User: The target is an HTH HARE-type domain-containing protein from Bacillota.

Target sequence: MPGKQNNYTLHEAMKIVLSEAENKTMHASELADEIYRRRLYLKKDGSKAQYTQIRARCGHYSELFEALPGNYIKLKEGVE

Starting nanobody, numbered sequentially along the chain: EVQLVESGGGLVQPGGSLRLSCAASGFTFSHYSMAWFRQAPGKEREGVSGILLIFGNTYYADSVKGRFTISSDNAKNTVYLQMNSLRPEDTAVYYCARMFFDLRNPFRVDEKTYWGKGTLVTVSS

Predicted complex (target, then binder):
């Protein structure tokens, strides 16, 4: 495995994956899986980010992300 | 429909330079990783350079670092590969690809990878 240091924060990893997604929207569990599969972000123990951590980032970075019904996360990324 | 159209290939002497272009259409350009691959006769296709357009990060195969530069013009939906100090071993068909970004292997191809038709670069005396 490459080094244990993350090259991206969790919210940056979310931006990468959501920007590639249909309608910039993805179910939180699928988002967590993609972030892990691509090694964009790892927890301290090397495991994938939990969906609760992804949900917390929606609250913390509400200018970037919107939490939708059904545990979907949408990237806002400006007015584009 | 996703389309990638490469241009700029040709015959060049060793030490020369070429600039390849890849015009992209049919998708939101800035949302993907774009990369150049090459395949010489009898060899496996290999990654050359790529760019993660959302953040502008660039990456290169060790064999081309310092000689090749990838860049983009997002207004034109175009990715460029500036190839300097060309060597005979750079002779190959160069392909533009649209990819999902994967940090473990930025050149990882899968069934979602889209390819152009390629442009031939020949480096010969």
């Amino acid at each position: 495995m490459p080094g244990k240091q993350n090259n991206y924060t969790l919210h940056e990893a979310m931006k990468i994956v959501l920007s590639e997604a249909e309608n910039k929207t993805m179910h939180a569990s699928e988002l967590a899986d993609e972030i892990y599969r691509r090694r964009l972000y790892l927890k301290k123990d090397g495991s994938k980010a939990q969906y609760t951590q992804i949900r917390a980032r929606c609250g913390h970075y509400s200018e970037l992300f919107e939490a939708l019904p059904g545990n979907y996360i949408k990237l806002k990324e400006g007015v584009e | 429909e996703v389309q990638l159209v490469e241009s700029g290939g040709g015959l060049v002497q060793p030490g020369g330079s070429l600039r390849l272009s890849c015009a992209a259409s049919g998708f939101t350009f800035s949302h993907y990783s774009m990369a150049w691959f090459r395949q010489a006769p009898g060899k496996e296709r290999e990654g050359v350079s790529g760019i993660l357009l959302i953040f502008g990060n660039t990456y290169y195969a060790d064999s081309v670092k310092g000689r090749f530069t990838i860049s983009s013009d997002n207004a034109k939906n175009t990715v460029y590969l500036q190839m300097n100090s060309l060597r005979p071993e750079d002779t190959a068909v160069y392909y533009c690809a649209r990819m999902f970004f994967d940090l473990r292997n930025p050149f990882r191809v899968d069934e979602k990878t889209y390819w152009g038709k390629g442009t031939l670069v020949t480096v010969s005396s």

Reply: Structures and outcomes here are computed, not measured, with each effect reflecting how a model rates the predicted interface.

User: The first trial puts alanine in place of His31 in the binder's CDR1 and isoleucine in place of Asn57 in CDR2. What happens?

Reply: The variant ranks worse. Neither it nor the starting design can be placed reliably on the target, so contacts cannot explain the difference. The starting design remains the template, the best design so far, on which the next trial builds.

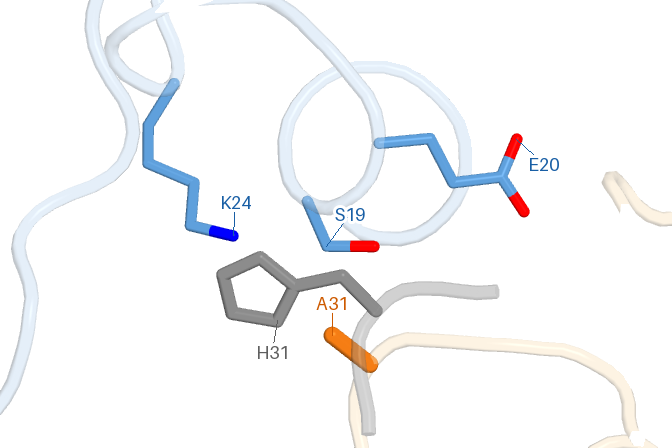
Alanine in place of His31 near target Ser19, Glu20 and Lys24, with the old side chain gray, the new one orange and target residues blue. Throughout, dashed lines are the polar contacts of just the one model drawn; the text counts only contacts that most of the models share.

User: What about glycine in place of Leu103, in CDR3?

Reply: Predicted affinity increases. The binder now takes up a well-defined position, with a hydrogen bond between the backbones of its Gly103 and target Arg38. Removing leucine's branched side chain may let the loop approach closely enough to make that bond. Gly103 enters the template.

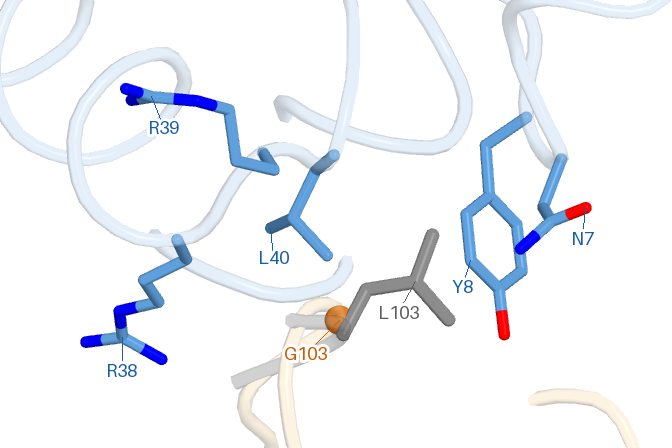
Glycine in place of Leu103, with target Asn7, Tyr8, Arg38, Arg39 and Leu40.

User: And glutamate in place of Phe100, in the same loop?

Reply: It ranks about the same. Phe100 rests against target Glu20. Glutamate keeps that contact and forms salt bridges with target Arg37 and Arg38, but brings its negative charge close to target Glu20 and Glu34. Binder Phe101 also loses contact with target Ile16. The gains and costs plausibly cancel, and the template keeps Phe100.

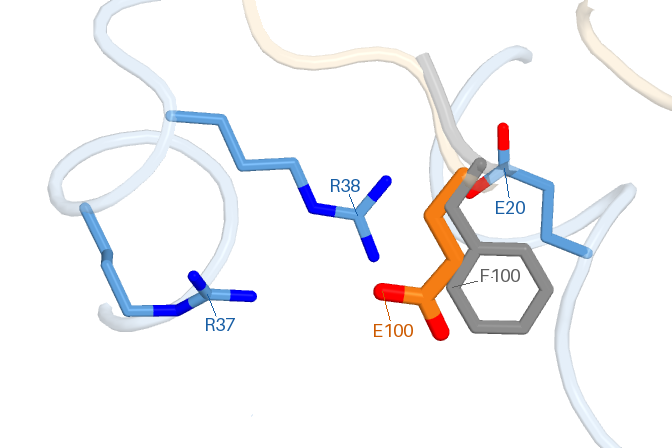
Glutamate in place of Phe100, with target Glu20, Arg37 and Arg38.

User: How does tyrosine in place of both His31 and Phe101 fare?

Reply: The modelled interaction gets much weaker. In the template, His31 hydrogen-bonds with target Ser19 and touches Lys24, while Phe101 nestles against target Tyr8, Ile16 and Leu40. The variant has no dependable placement. An added hydroxyl may suit that largely hydrophobic patch poorly, though either replacement could be responsible.

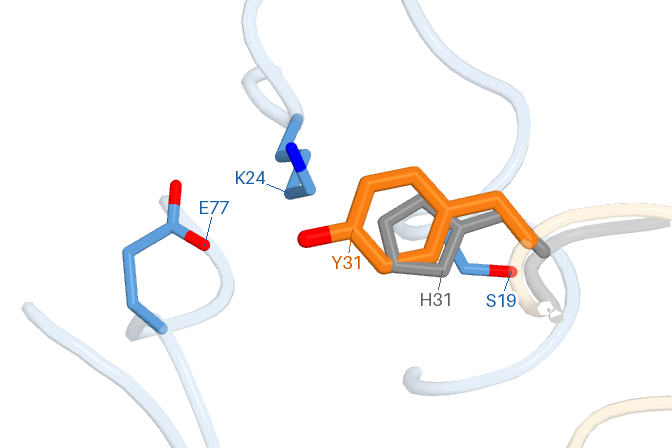
Tyrosine in place of His31, laid onto the template's pose, with target Ser19, Lys24 and Glu77.

User: What comes of proline in place of both Phe100 and Phe101?

Reply: This is expected to be a far weaker binder, and its position on the target becomes uncertain. Both aromatic rings are gone. Phe101 also uses its backbone to hydrogen-bond with target Glu20 and Arg38, and proline, which lacks an amide hydrogen and constrains the backbone, could disrupt that arrangement.

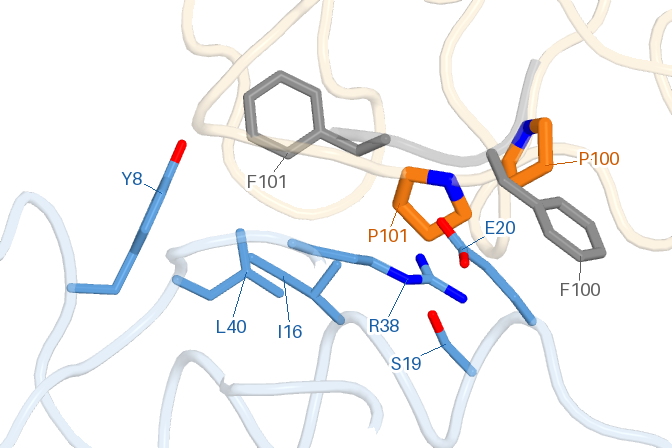
Proline in place of Phe100 and Phe101, laid onto the template's pose, with target Tyr8, Ile16, Glu20, Arg38 and Leu40.

User: What does asparagine in place of Gly103 do?

Reply: It is expected to enhance affinity. Asn103 preserves the backbone bond with target Arg38 and adds a hydrogen bond to the backbone of target Arg39. A small polar side chain can reach a partner that glycine cannot, which seems to outweigh a lost contact between binder Phe55 and target Lys15. Asn103 is carried forward.

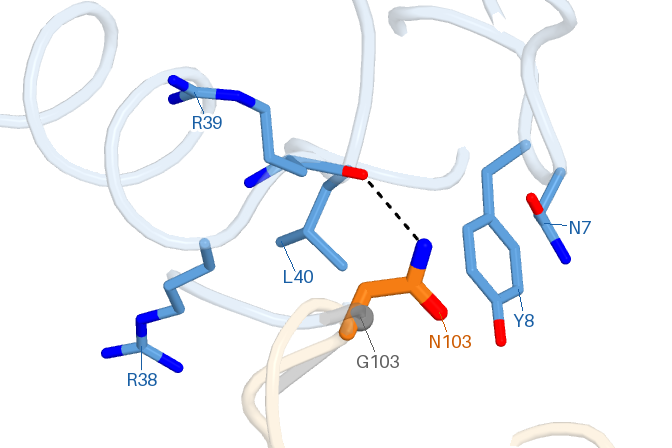
Asparagine in place of Gly103, with target Asn7, Tyr8, Arg38, Arg39 and Leu40.

User: Next in CDR3, what about glutamine in place of Arg104 with aspartate in place of Arg108?

Reply: Predicted affinity decreases sharply. Both binder arginines lie near target Arg37, so removing their positive charges might look helpful. However, Arg104 also hydrogen-bonds to that residue's backbone and leans on target Arg39. The variant yields no trustworthy complex, leaving the cause unresolved.

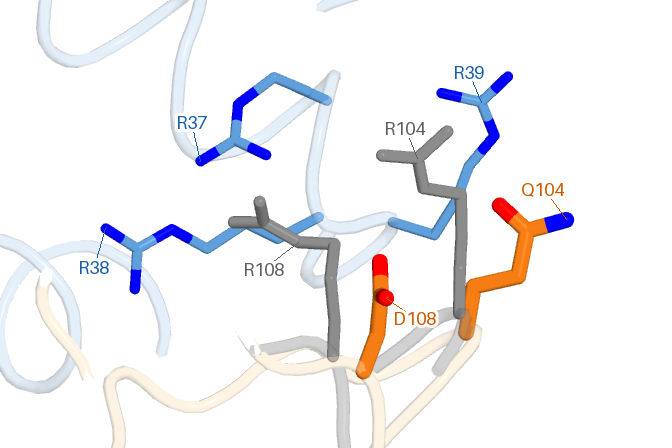
Glutamine in place of Arg104 and aspartate in place of Arg108, with target Arg37, Arg38 and Arg39.

User: And arginine in place of His31 with glycine in place of Arg104?

Reply: The modelled interaction gets stronger. Arg31 retains histidine's contacts with target Ser19 and Lys24, and its longer side chain also hydrogen-bonds to the backbone of target Ala21 and touches Glu80. Gly104 trades arginine's contacts for a backbone bond with target Arg38 and removes a like charge near Arg37. Binder Asn103 now lies against target Arg39 too. Either replacement may supply the gain, and both join the template.

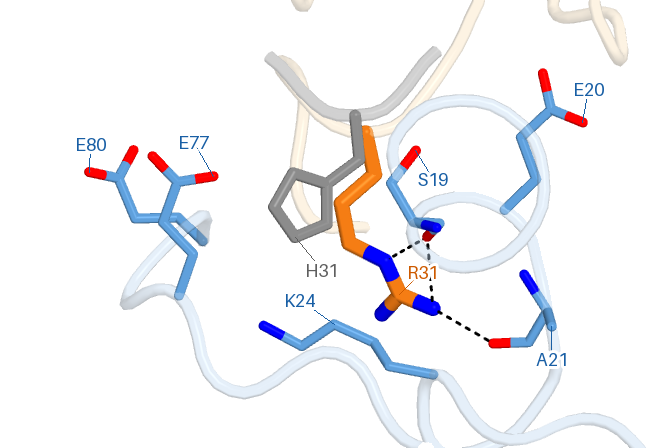
Arginine in place of His31, with target Ser19, Ala21, Lys24 and Glu80.

User: What follows from glutamine in place of both Phe101 and Gly104?

Reply: The pair ranks far worse, with no reliable binding position. Polar glutamine is probably a poor substitute for the ring against target Tyr8, Ile16 and Leu40. A side chain at binder position 104 might also disturb the backbone bond with target Arg38, and this trial cannot separate the two effects.

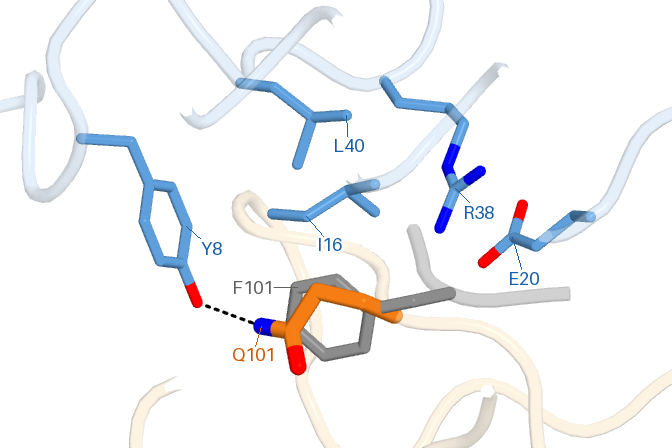
Glutamine in place of Phe101, with target Tyr8, Ile16, Glu20, Arg38 and Leu40.

User: How about glutamate in place of Asp102, also in CDR3?

Reply: That is expected to reduce affinity greatly. Asp102 forms a salt bridge with target Arg37 and sits against Arg38. Glutamate has the same charge, yet the binder no longer settles convincingly on the target. The extra methylene may be too much for this part of the loop.

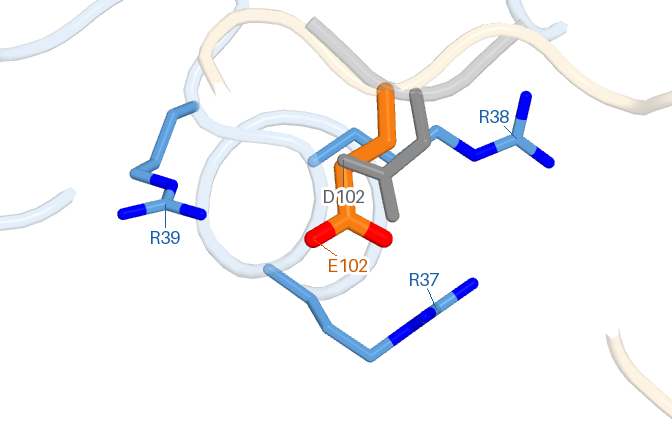
Glutamate in place of Asp102, with target Arg37, Arg38 and Arg39.

User: In CDR2, what happens with phenylalanine in place of Leu52 and glutamine in place of Phe55?

Reply: The result is expected to be a much weaker binder. Both original residues touch target Tyr8 and Ile16, and Phe55 also meets target Glu12. The variant's placement is uncertain. Extra bulk at position 52, lost hydrophobic surface at 55, or both could spoil the fit.

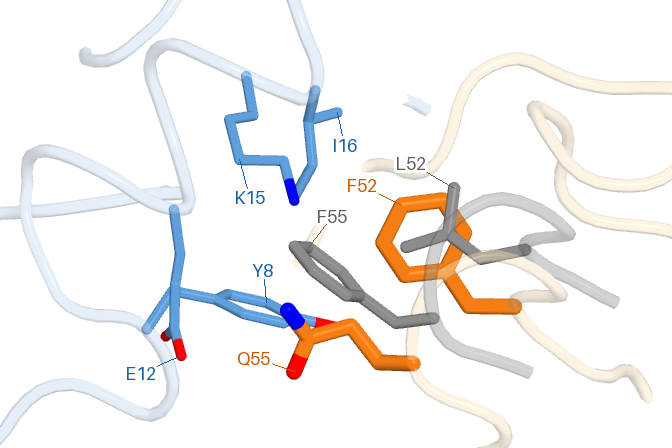
Phenylalanine in place of Leu52 and glutamine in place of Phe55, with target Tyr8, Glu12, Lys15 and Ile16.

User: What does glutamine in place of Asp102 give?

Reply: It ranks far worse, and no credible complex emerges. Glutamine cannot make aspartate's salt bridge with target Arg37. Since glutamate also fares badly, though, their shared extra length may matter as well as charge.

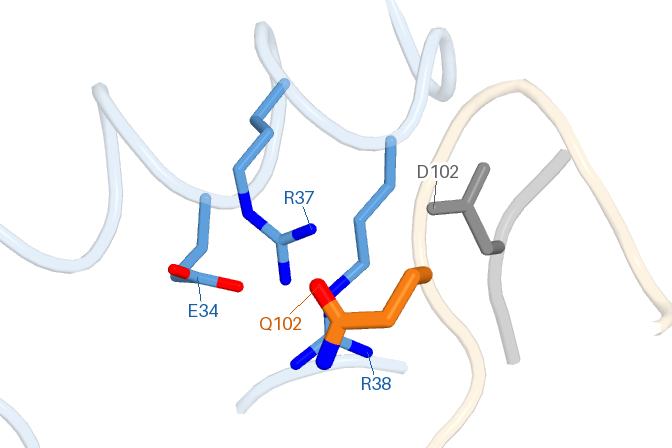
Glutamine in place of Asp102, laid onto the template's pose, with target Glu34, Arg37 and Arg38.

User: And alanine in place of Leu52 with arginine in place of Phe100?

Reply: Predicted affinity decreases steeply, and the binder's position is unresolved. Alanine may be too short to reach target Tyr8 and Ile16. Arginine could pair with target Glu20, which Phe100 touches, but might be repelled by target Arg37 and Arg38. Neither effect is isolated.

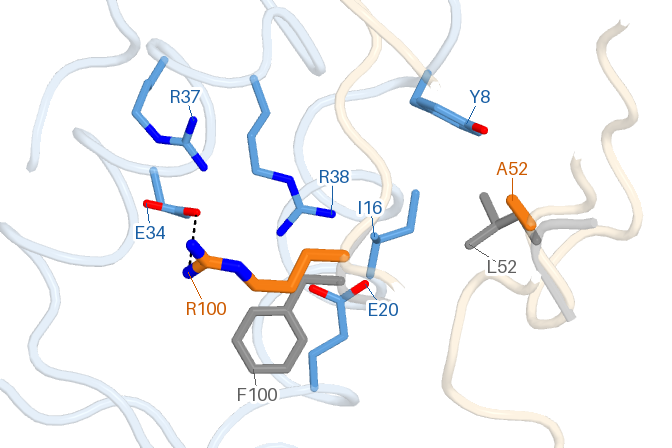
Alanine in place of Leu52 and arginine in place of Phe100, with target Tyr8, Ile16, Glu20, Arg37 and Arg38.

User: What about phenylalanine in place of Leu52 with aspartate in place of Gly104?

Reply: The modelled interaction gets far weaker, without a dependable arrangement. Both variants carrying Phe52 fare badly, hinting at crowding against target Tyr8 and Ile16, but each has a second replacement. Here, aspartate could equally upset the backbone bond that Gly104 makes with target Arg38.

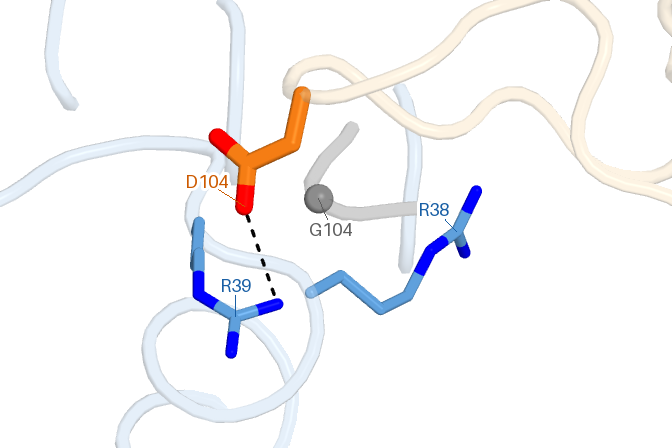
Aspartate in place of Gly104, with target Arg38 and Arg39.

User: How do tyrosine in place of Arg31 and glycine in place of Asn103 fare?

Reply: Together they rank much worse, and the binder cannot be placed with confidence. They remove the side chains that hydrogen-bond to the target backbone at Ser19, Ala21 and Arg39. An earlier template docks with Gly103, while neither Tyr31 variant does so reliably. That casts suspicion on tyrosine without isolating it.

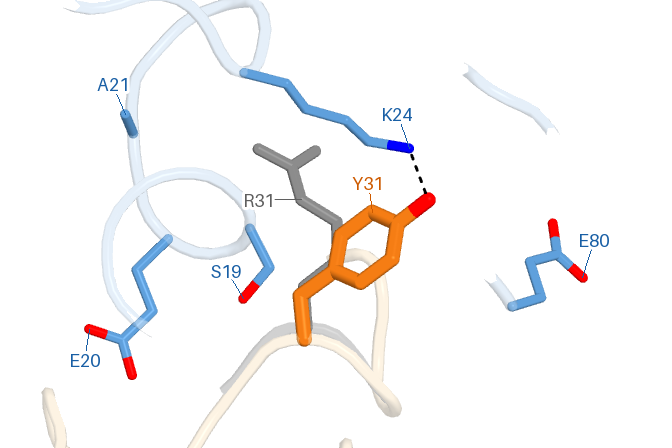
Tyrosine in place of Arg31, with target Ser19, Ala21, Lys24 and Glu80.

User: What is the effect of isoleucine in place of Phe55 with aspartate in place of Asn57?

Reply: This is expected to be a stronger binder. Ile55 keeps the contacts with target Tyr8, Glu12 and Ile16 using a smaller hydrophobic side chain. Where Asn57 only grazes target Tyr8, Asp57 hydrogen-bonds to it, a natural pairing of carboxylate and hydroxyl. Binder Ile54 also gains contacts with target Ile16 and Ser19, suggesting a snugger CDR2. The credit belongs to the pair, and both enter the template.

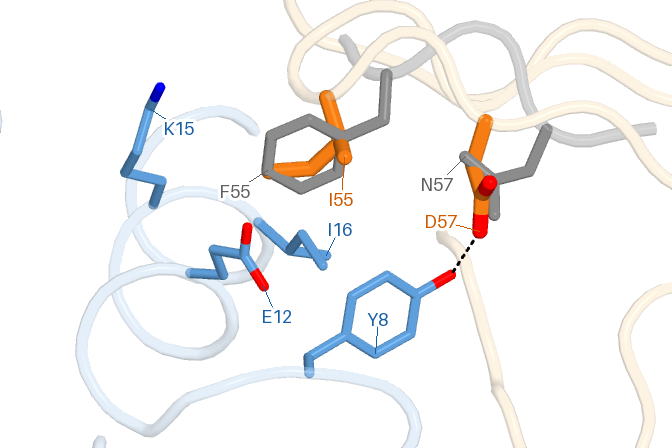
Isoleucine in place of Phe55 and aspartate in place of Asn57, with target Tyr8, Glu12, Lys15 and Ile16.

User: And tyrosine in place of Ile55?

Reply: It is expected to reduce affinity substantially. The binder shifts, and Tyr55 lies against target Arg39 and hydrogen-bonds to its backbone instead of covering Tyr8, Glu12 and Ile16. Binder Arg31 loses its bonds to the backbones of target Ser19 and Ala21, along with its Glu80 contact. Because phenylalanine fits in earlier templates, the hydroxyl may be the difficulty, although the surrounding sequence now differs.

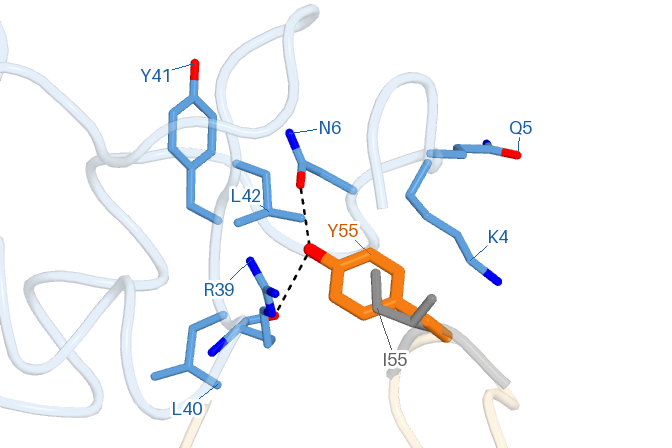
Tyrosine in place of Ile55, with the old binder laid onto the new pose near target Arg39, Leu40 and Tyr41.

User: What does glutamine in place of Asp102 do on this template?

Reply: Predicted affinity again decreases sharply, with no reliable placement. Here Asp102 rests on target Arg38 without the Arg37 salt bridge, so losing that bridge cannot be the whole explanation. Aspartate's short side chain may help shape the loop, but the contacts do not establish this.

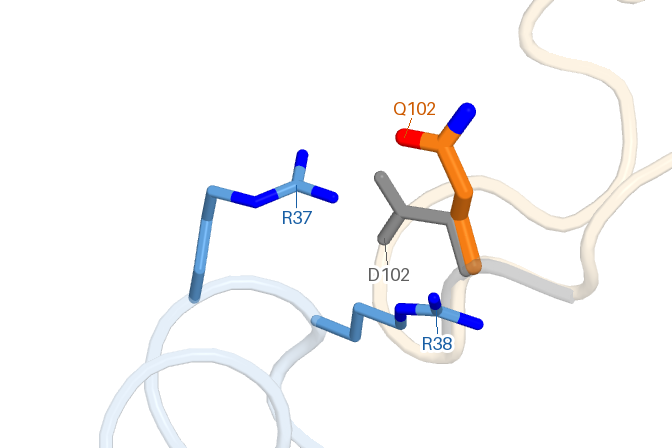
Glutamine in place of Asp102, laid onto the template's pose, with target Arg37 and Arg38.

User: Which design is best overall?

Reply: It has arginine in place of His31, isoleucine in place of Phe55, aspartate in place of Asn57, asparagine in place of Leu103 and glycine in place of Arg104. It ranks far better than the start, and its interface is predicted with confidence.

Its sequence is: EVQLVESGGGLVQPGGSLRLSCAASGFTFSRYSMAWFRQAPGKEREGVSGILLIIGDTYYADSVKGRFTISSDNAKNTVYLQMNSLRPEDTAVYYCARMFFDNGNPFRVDEKTYWGKGTLVTVSS

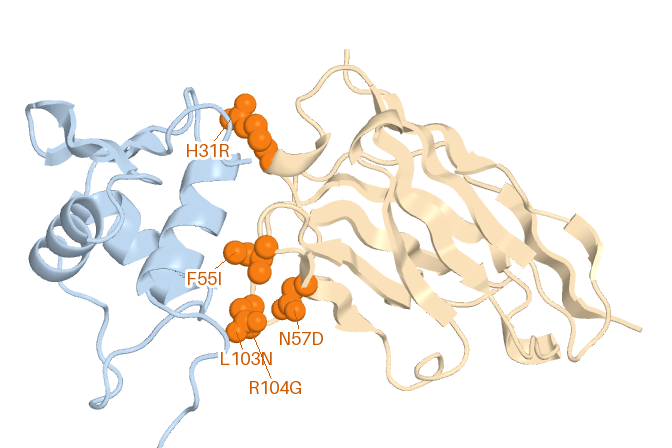
The whole final complex, with the target pale blue, the binder pale orange and side chains that differ from the start as orange spheres.

User: What does this target want from a binder?

Reply: The predictions favor hydrophobic cover around target Tyr8 and Ile16, supplied by binder Leu52, Ile54, Ile55 and Phe101, with Asp57 hydrogen-bonding to the tyrosine. They also favor hydrogen bonds to the target's backbone. A long donor, binder Arg31, reaches target Ser19 and Ala21, while small, polar Asn103 and flexible Gly104 lie along target Arg38 and Arg39. Binder position 102 prefers aspartate, whereas position 100 accepts phenylalanine or glutamate.

They disfavor the longer glutamate or glutamine at binder position 102 and tyrosine at 55. Paired replacements give less certain warnings against tyrosine at 31, resizing Leu52, glutamine at 55, proline or arginine at 100, replacing Phe101, and glutamine or aspartate at 104.